Designing a minibinder against a serine/threonine protein kinase

The site on this serine/threonine protein kinase poses a problem of mixed chemistry. Aromatic and aliphatic side chains lie among charged groups and polar loops. A binder has to cover the greasy surfaces without stranding polar atoms, which give up their water when buried and need new partners.

The target sequence, which may be a single domain of the protein: MQEEKKKIVDIKELGLSGGDFNLPLLSQLAGKEIVIREIRFGEGKFGKYAVVKLDSGEEYRTTSEVIMKQLEKMQQVLQDSMVKARVKKVRNYYILD

The starting binder, a helical design of 83 residues: SRLSNRLDRRIDRLQRRYRGNRDVDLLLIRVRDIVNDAAYKYGPGGEREARREILEKLQKLLDKTDDPTVKAVLRDLMAEARQ

Backbone model:
Amino acid sequence: MQEEKKKIVDIKELGLSGGDFNLPLLSQLAGKEIVIREIRFGEGKFGKYAVVKLDSGEEYRTTSEVIMKQLEKMQQVLQDSMVKARVKKVRNYYILD
Amino acid sequence: SRLSNRLDRRIDRLQRRYRGNRDVDLLLIRVRDIVNDAAYKYGPGGEREARREILEKLQKLLDKTDDPTVKAVLRDLMAEARQ
Repeated sequence: MQEEKKKIVDIKELGLSGGDFNLPLLSQLAGKEIVIREIRFGEGKFGKYAVVKLDSGEEYRTTSEVIMKQLEKMQQVLQDSMVKARVKKVRNYYILD
Repeated sequence: SRLSNRLDRRIDRLQRRYRGNRDVDLLLIRVRDIVNDAAYKYGPGGEREARREILEKLQKLLDKTDDPTVKAVLRDLMAEARQ
């Protein structure tokens, strides 16, 4: 039986520091195609957020529950692949498509 | 939607009024996502449901903060949402 591994998360990875909130918003990439390499989630003063790391190494943050749900669904794929998506603006909201 | 457009304009005004306040800046980014996510979730015909969800989430934020400036901004947004 393989040993179960619980990931140990450093508090810095949760993005509770002010550094994560200096990152640009993912919505600023509206209309662009991105290649997602990594994602991480954190808890901020006003709730959950995510940070998306692109294949370029650039990082962007989002507090959209819609987008964060999409990011959660791609976590397994990101273990051995990158995910290509368009940041799509529909009226006032954003989705990954 | 008419609700989401009205709230978006109010958020813009609040951003200008409280320019330089980091906590208000962070709050308003979150609120804009709450508004936009609700609009997406309920669609064009779901304004009543969107309003209810927005108000519920703003109330939760209001209950969690003890900063009087953040409270004032939240109360302003909730009043706008009720109209």

All structures and binding effects here are computed, and none has been measured. Edits always refer to the binder, and each variant is built on and compared with the current lead, the best design so far.

Binder R30, in helix 2, lies against target F46, hydrogen-bonds to the backbone of target T63 and forms a salt bridge with target E65. How would R30V change the interaction?

Prediction: It would strengthen it, and this variant becomes the lead. V30 gives up the polar bonds and rests against target F46 and T63. A compact nonpolar group probably fits here at less cost than a long, flexible, charged one.

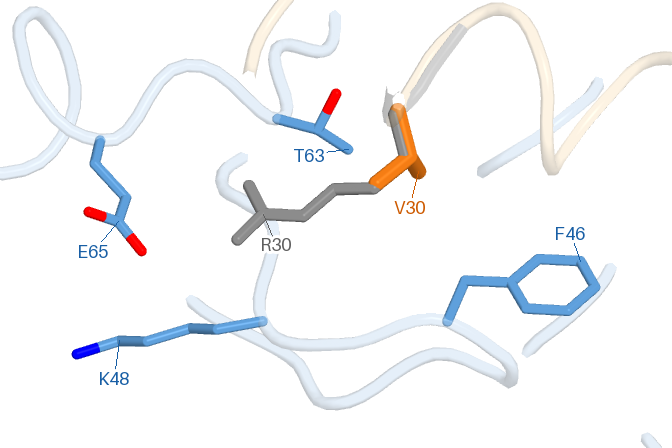
R30V near target F46, T63 and E65, with the old side chain gray, the new one orange and the target's residues blue. Dashes in these pictures mark polar contacts in a single prediction; a bond that most other predictions lack is treated as absent in the text.

Also in helix 2, binder L27 touches target F46, D33 hydrogen-bonds to target T63 and S64, and N36 bonds to the backbone of target N92 while touching its neighbor Y93. Does L27R+D33L+N36F compromise binding?

Prediction: Yes, severely. No reliable bound arrangement emerges, so there are no new contacts to read. Leucine cannot make aspartate's hydrogen bonds, but the added charge or bulk at the other positions could also be responsible.

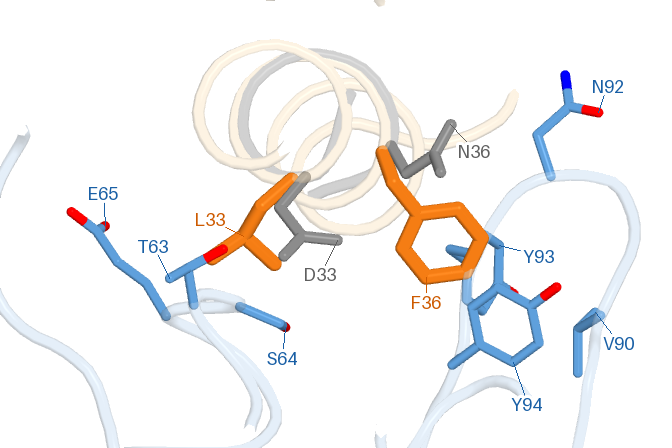
D33L and N36F, laid onto the earlier design's pose, near target T63, S64, N92 and Y93.

Binder I29, in helix 2, makes a nonpolar contact with target L25. Tighter or looser binding after I29F?

Prediction: Much looser. F29 still touches target L25, so the contacts do not explain the loss. Perhaps a rigid ring fits poorly in a space that suits isoleucine.

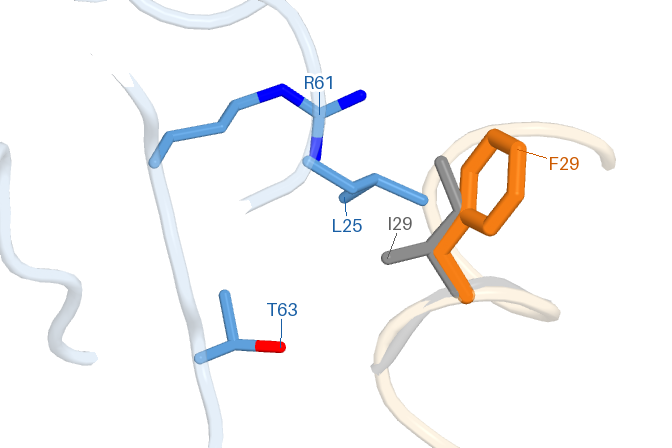
I29F near target L25, R61 and T63.

Early in helix 2, binder R22 hydrogen-bonds to the backbone of target G18, and L26 sits against target F21 and F46. Binder N36 still meets target N92 and Y93. Is R22Q+L26F+N36T expected to keep, gain or lose binding?

Prediction: Likely to lose binding. F26 and T36 touch the same residues as their predecessors, but T36 lacks the backbone bond and Q22 has no lasting contact. The missing bonds or the larger ring may contribute, though the edits cannot be separated.

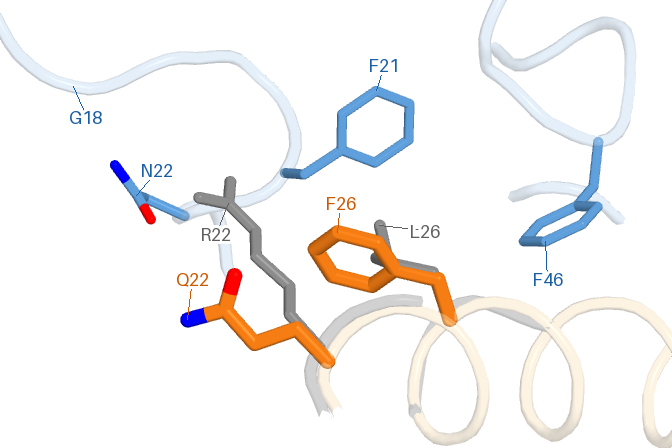
L26F and R22Q near target G18, F21, N22 and F46.

Binder L26 covers target F21 and F46, while D33 bonds to the target loop at T63 and S64. What does L26N+D33L mean for binding?

Prediction: Greatly reduced binding, with no dependable placement on the target. D33L is shared with the earlier variant that could not be placed, which suggests that this loop needs a polar partner, although L26N may add to the damage.

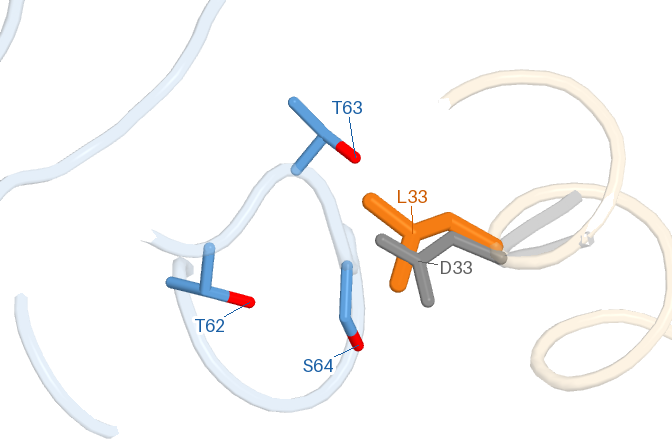
D33L, laid onto the earlier design's pose, near target T62, T63 and S64.

Binder R9, in helix 1, has no stable contact with the target, whereas N36 touches target N92 and Y93 and bonds to the former's backbone. What is the binding outcome of R9A+N36G?

Prediction: An improvement, and both edits join the lead. A9 makes no lasting contact and G36 only grazes the target. However, binder S4 now rests against target N92, binder D8 hydrogen-bonds to it, and binder D37 touches target E65. Removing the side chain at 36 may let the target loop settle against helix 1, though R9A could also help.

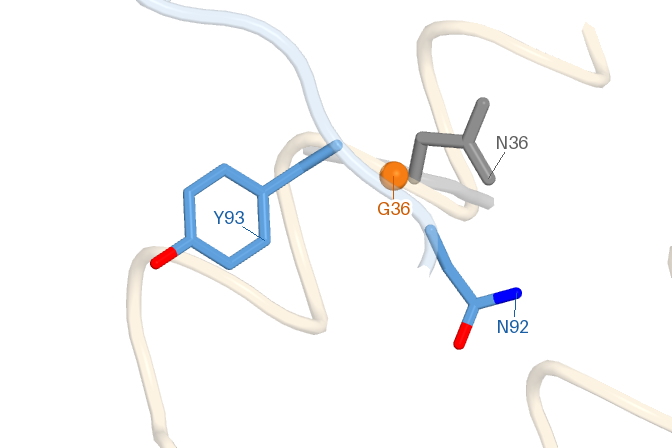
N36G near target N92 and Y93.

Binder N5, in helix 1, hydrogen-bonds to target N92. Binder Y40, in helix 2, spans target V66, Y93 and I95, and K57, in helix 3, pairs with target E65. How would N5R+Y40A+K57R change the interaction?

Prediction: It would weaken it greatly. R57 keeps the salt bridge, but R5 loses its contact and A40 reaches only target Y93. Binder S4 and D8 also leave target N92, and binder D33 loses its bond to the target T63 backbone. Uncovering the nonpolar patch and disturbing helix 1 probably both hurt.

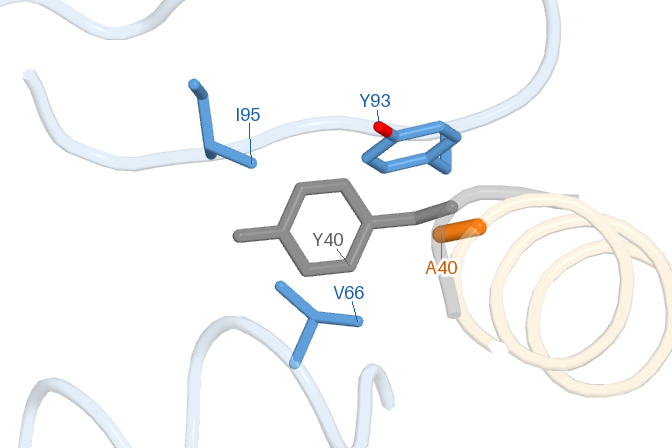
Y40A near target V66, Y93 and I95.

Binder Y40 covers that patch, while binder E53, in helix 3, sits close to the similarly charged target E65. Does Y40L+E53R compromise binding?

Prediction: Yes, badly. R53 gains a salt bridge to target E65, yet L40 no longer reaches target I95. Binder N5 loses its bond to target N92, and binder D37 now has the negative charge of target E65 close by. The new ion pair apparently cannot offset these changes, and leucine may be too small to replace the ring.

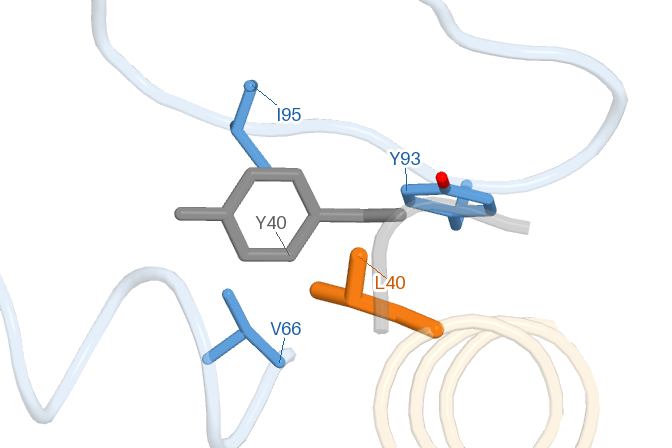
Y40L near target V66, Y93 and I95.

Binder L27 contacts target F46, G36 skims target N92 and Y93, and K57 pairs with target E65. Tighter or looser binding after L27M+G36E+K57A?

Prediction: Far looser, and the complex cannot be modelled with confidence. Glutamate may crowd the space that glycine leaves open, and alanine cannot form a salt bridge, but no single edit can be blamed.

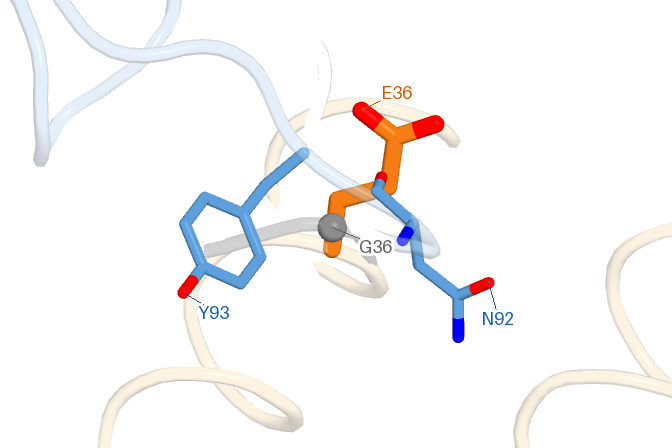
G36E near target N92 and Y93.

Binder V30 touches target F46 and T63, A38 in the same helix has no regular target partner, and Y40 lies across target V66, Y93 and I95. Should V30R+A38I+Y40A keep, gain or lose binding?

Prediction: Likely to lose a great deal. R30 recovers its salt bridge to target E65 and bonds to the backbones of target K48 and T63. I38 finds no partner, A40 retains only target Y93, and binder S4, N5 and D33 each lose a contact. Arginine was already predicted to be worse than valine here, and losing the tyrosine probably compounds that.

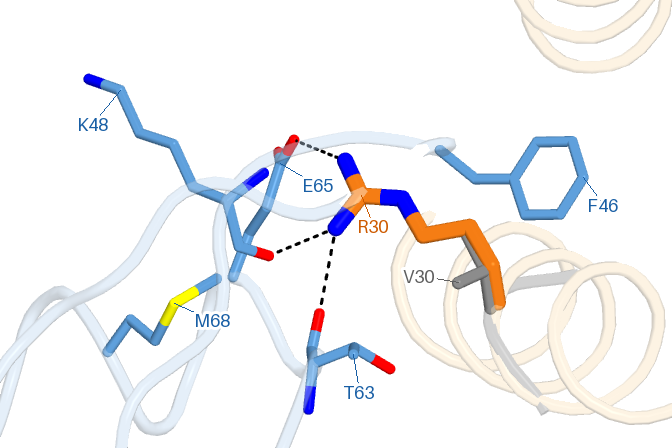
V30R near target F46, K48, T63 and E65.

Binder V30 sits against target F46 and T63, and D33 bonds to the T63 side chain and the T63 and S64 backbones of the target. What follows for binding from V30A+D33N?

Prediction: Sharply reduced binding, with no trustworthy bound structure. Alanine offers less nonpolar surface, and asparagine replaces a charged acceptor with a neutral amide. Either change might undermine the middle of the interface.

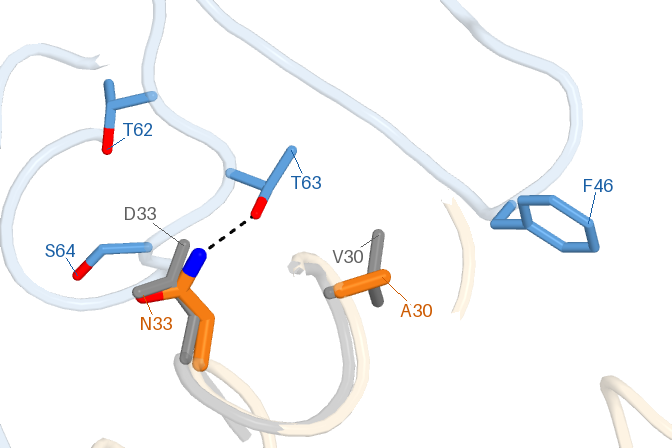
D33N and V30A near target F46, T62, T63 and S64.

Binder S4 touches target N92, L26 touches target F21 and F46, and binder L61, in helix 3, also leans on target F46. What is the binding outcome of S4A+L26E+L61R?

Prediction: An improvement, and all three edits are carried forward. A4 stays against target N92, E26 keeps target F46 but leaves F21, and binder R61 hydrogen-bonds to the target F46 backbone. Binder E53 is no longer close to target E65, although binder D37 also stops touching it. The new bond and the eased repulsion are plausible reasons, but no edit is tested alone.

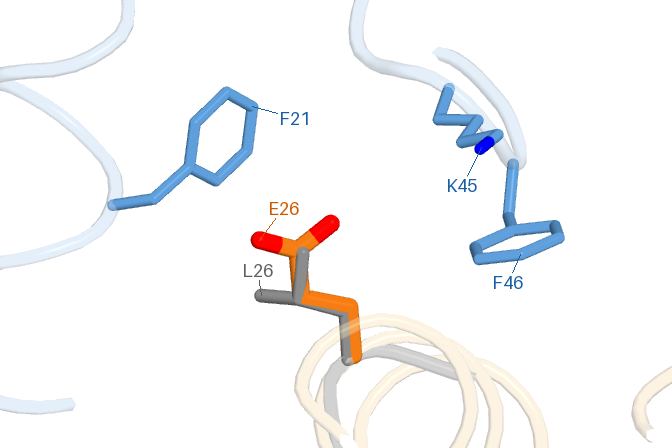
L26E near target F21, K45 and F46.

In this lead, binder R22 just brushes target N22, and G36 has only faint contact with target N92 and Y93. How would R22Q+G36N change the interaction?

Prediction: It would weaken it greatly. Q22 has no lasting contact. N36 regains its backbone bond to target N92, but binder D8 loses its own bond to that residue. This supports the idea that a side chain at 36 competes with helix 1, though R22Q may share the blame.

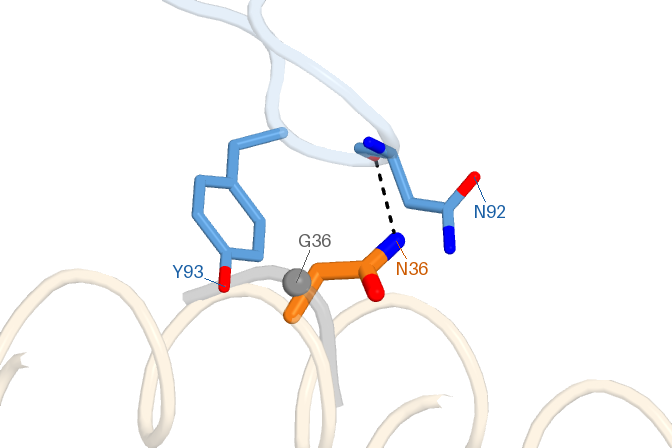
G36N near target N92 and Y93.

Binder L27 touches target F46, binder R61 bonds to that residue's backbone, and binder D33 holds target T63 and S64. Does L27A+D33N+R61F compromise binding?

Prediction: Yes, heavily. F61 lies against target F46 without the bond, while A27 hardly reaches it. N33 still bonds to target T63 but loses the backbone bonds. Binder R22 gains a bond to target N22, yet binder D23 and V30 lose packing and binder E53 nears target E65 again. The center of the interface seems to loosen, perhaps partly because asparagine accepts backbone hydrogen bonds less well than aspartate.

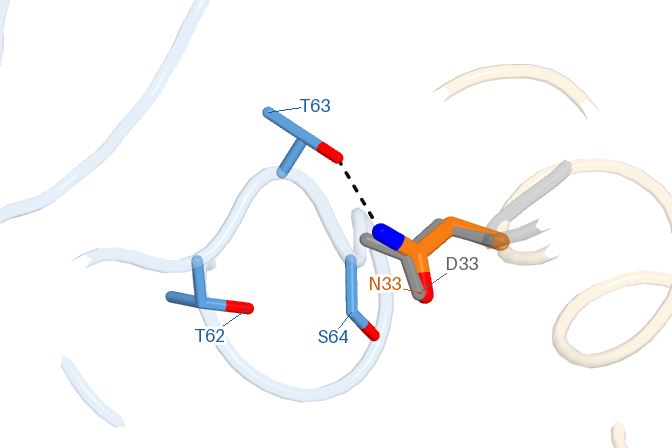
D33N near target T62, T63 and S64.

Binder N5 bonds to target N92, I29 touches target L25, and G36 lightly meets target N92 and Y93. Tighter or looser binding after N5T+I29K+G36L?

Prediction: Much looser. K29 trades its nonpolar contact for a place near the positive target R61. L36 presses against target N92 and Y93, while binder T5, A4 and D8 all lose target N92. Binder E53 also approaches target E65. Repulsion and crowding probably both contribute.

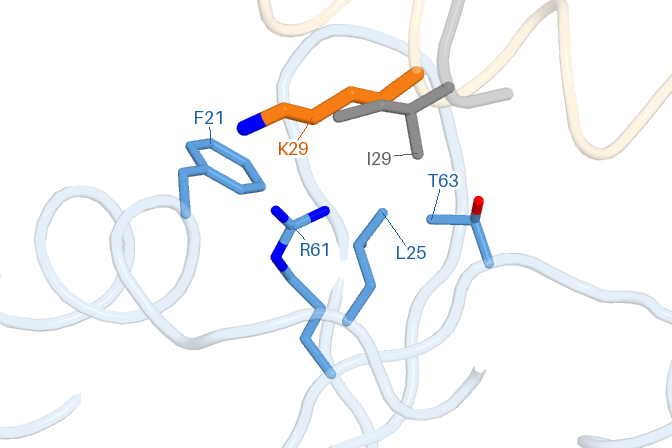
I29K near target F21, L25, R61 and T63.

Binder D23, in helix 2, forms a salt bridge with target K45, D33 bonds to target T63 and S64, and K57 pairs with target E65. Is D23L+D33E+K57Q expected to keep, gain or lose binding?

Prediction: Likely to lose binding. L23 touches target K45 and F46, Q57 scarcely meets target E65, and the salt bridges disappear as binder E53 draws near target E65. E33 keeps the charge but not the hydrogen bonds, which suggests that length matters too. Any of these losses could contribute.

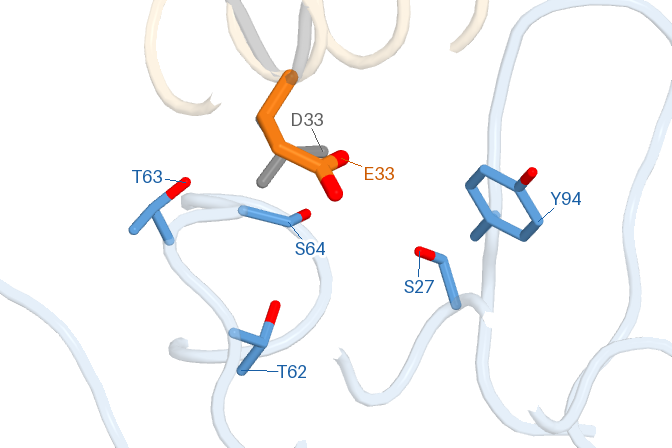
D33E near target T62, T63 and S64.

The best design overall is the lead formed by R30V, R9A+N36G and S4A+L26E+L61R. It has a confidently modelled interface and is predicted to bind far better than the start.

Its sequence: SRLANRLDARIDRLQRRYRGNRDVDELLIVVRDIVGDAAYKYGPGGEREARREILEKLQKRLDKTDDPTVKAVLRDLMAEARQ

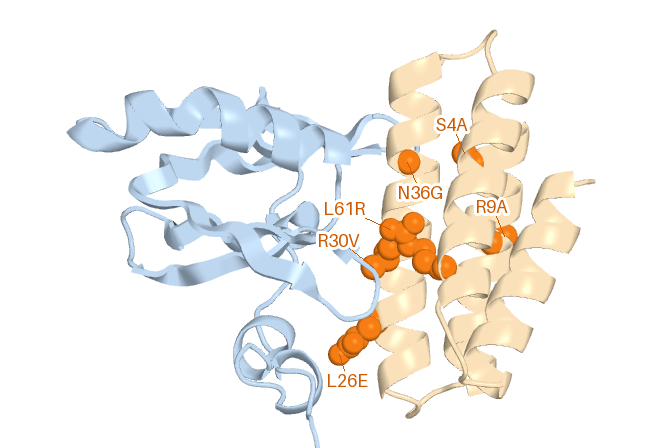
The whole final complex, with the target pale blue, the binder pale orange and the side chains that differ from the start as orange spheres.

The predictions favor a binder whose helix 2 carries most of the interface. They favor compact branched side chains at binder 29 and 30, with isoleucine against target L25 and valine against target F46 and T63. These are the only positions tested alone, so the remaining preferences are less certain. Aspartate at binder 33 suits the target T63 and S64 loop, with binder D37 bonding alongside, and tyrosine at binder 40 covers target V66, Y93 and I95. Glycine at binder 36 appears to leave room for helix 1 to engage target N92 through A4, N5 and D8.

Around target F46, the favored design keeps binder L27, accepts glutamate at 26 and offers the backbone an arginine at 61. Binder D23 and K57 complement the charges of target K45 and E65. The predictions discourage a ring or positive charge at binder 29, arginine at 30, replacing the aspartate at 33, adding a side chain at 36 and shrinking the ring at 40.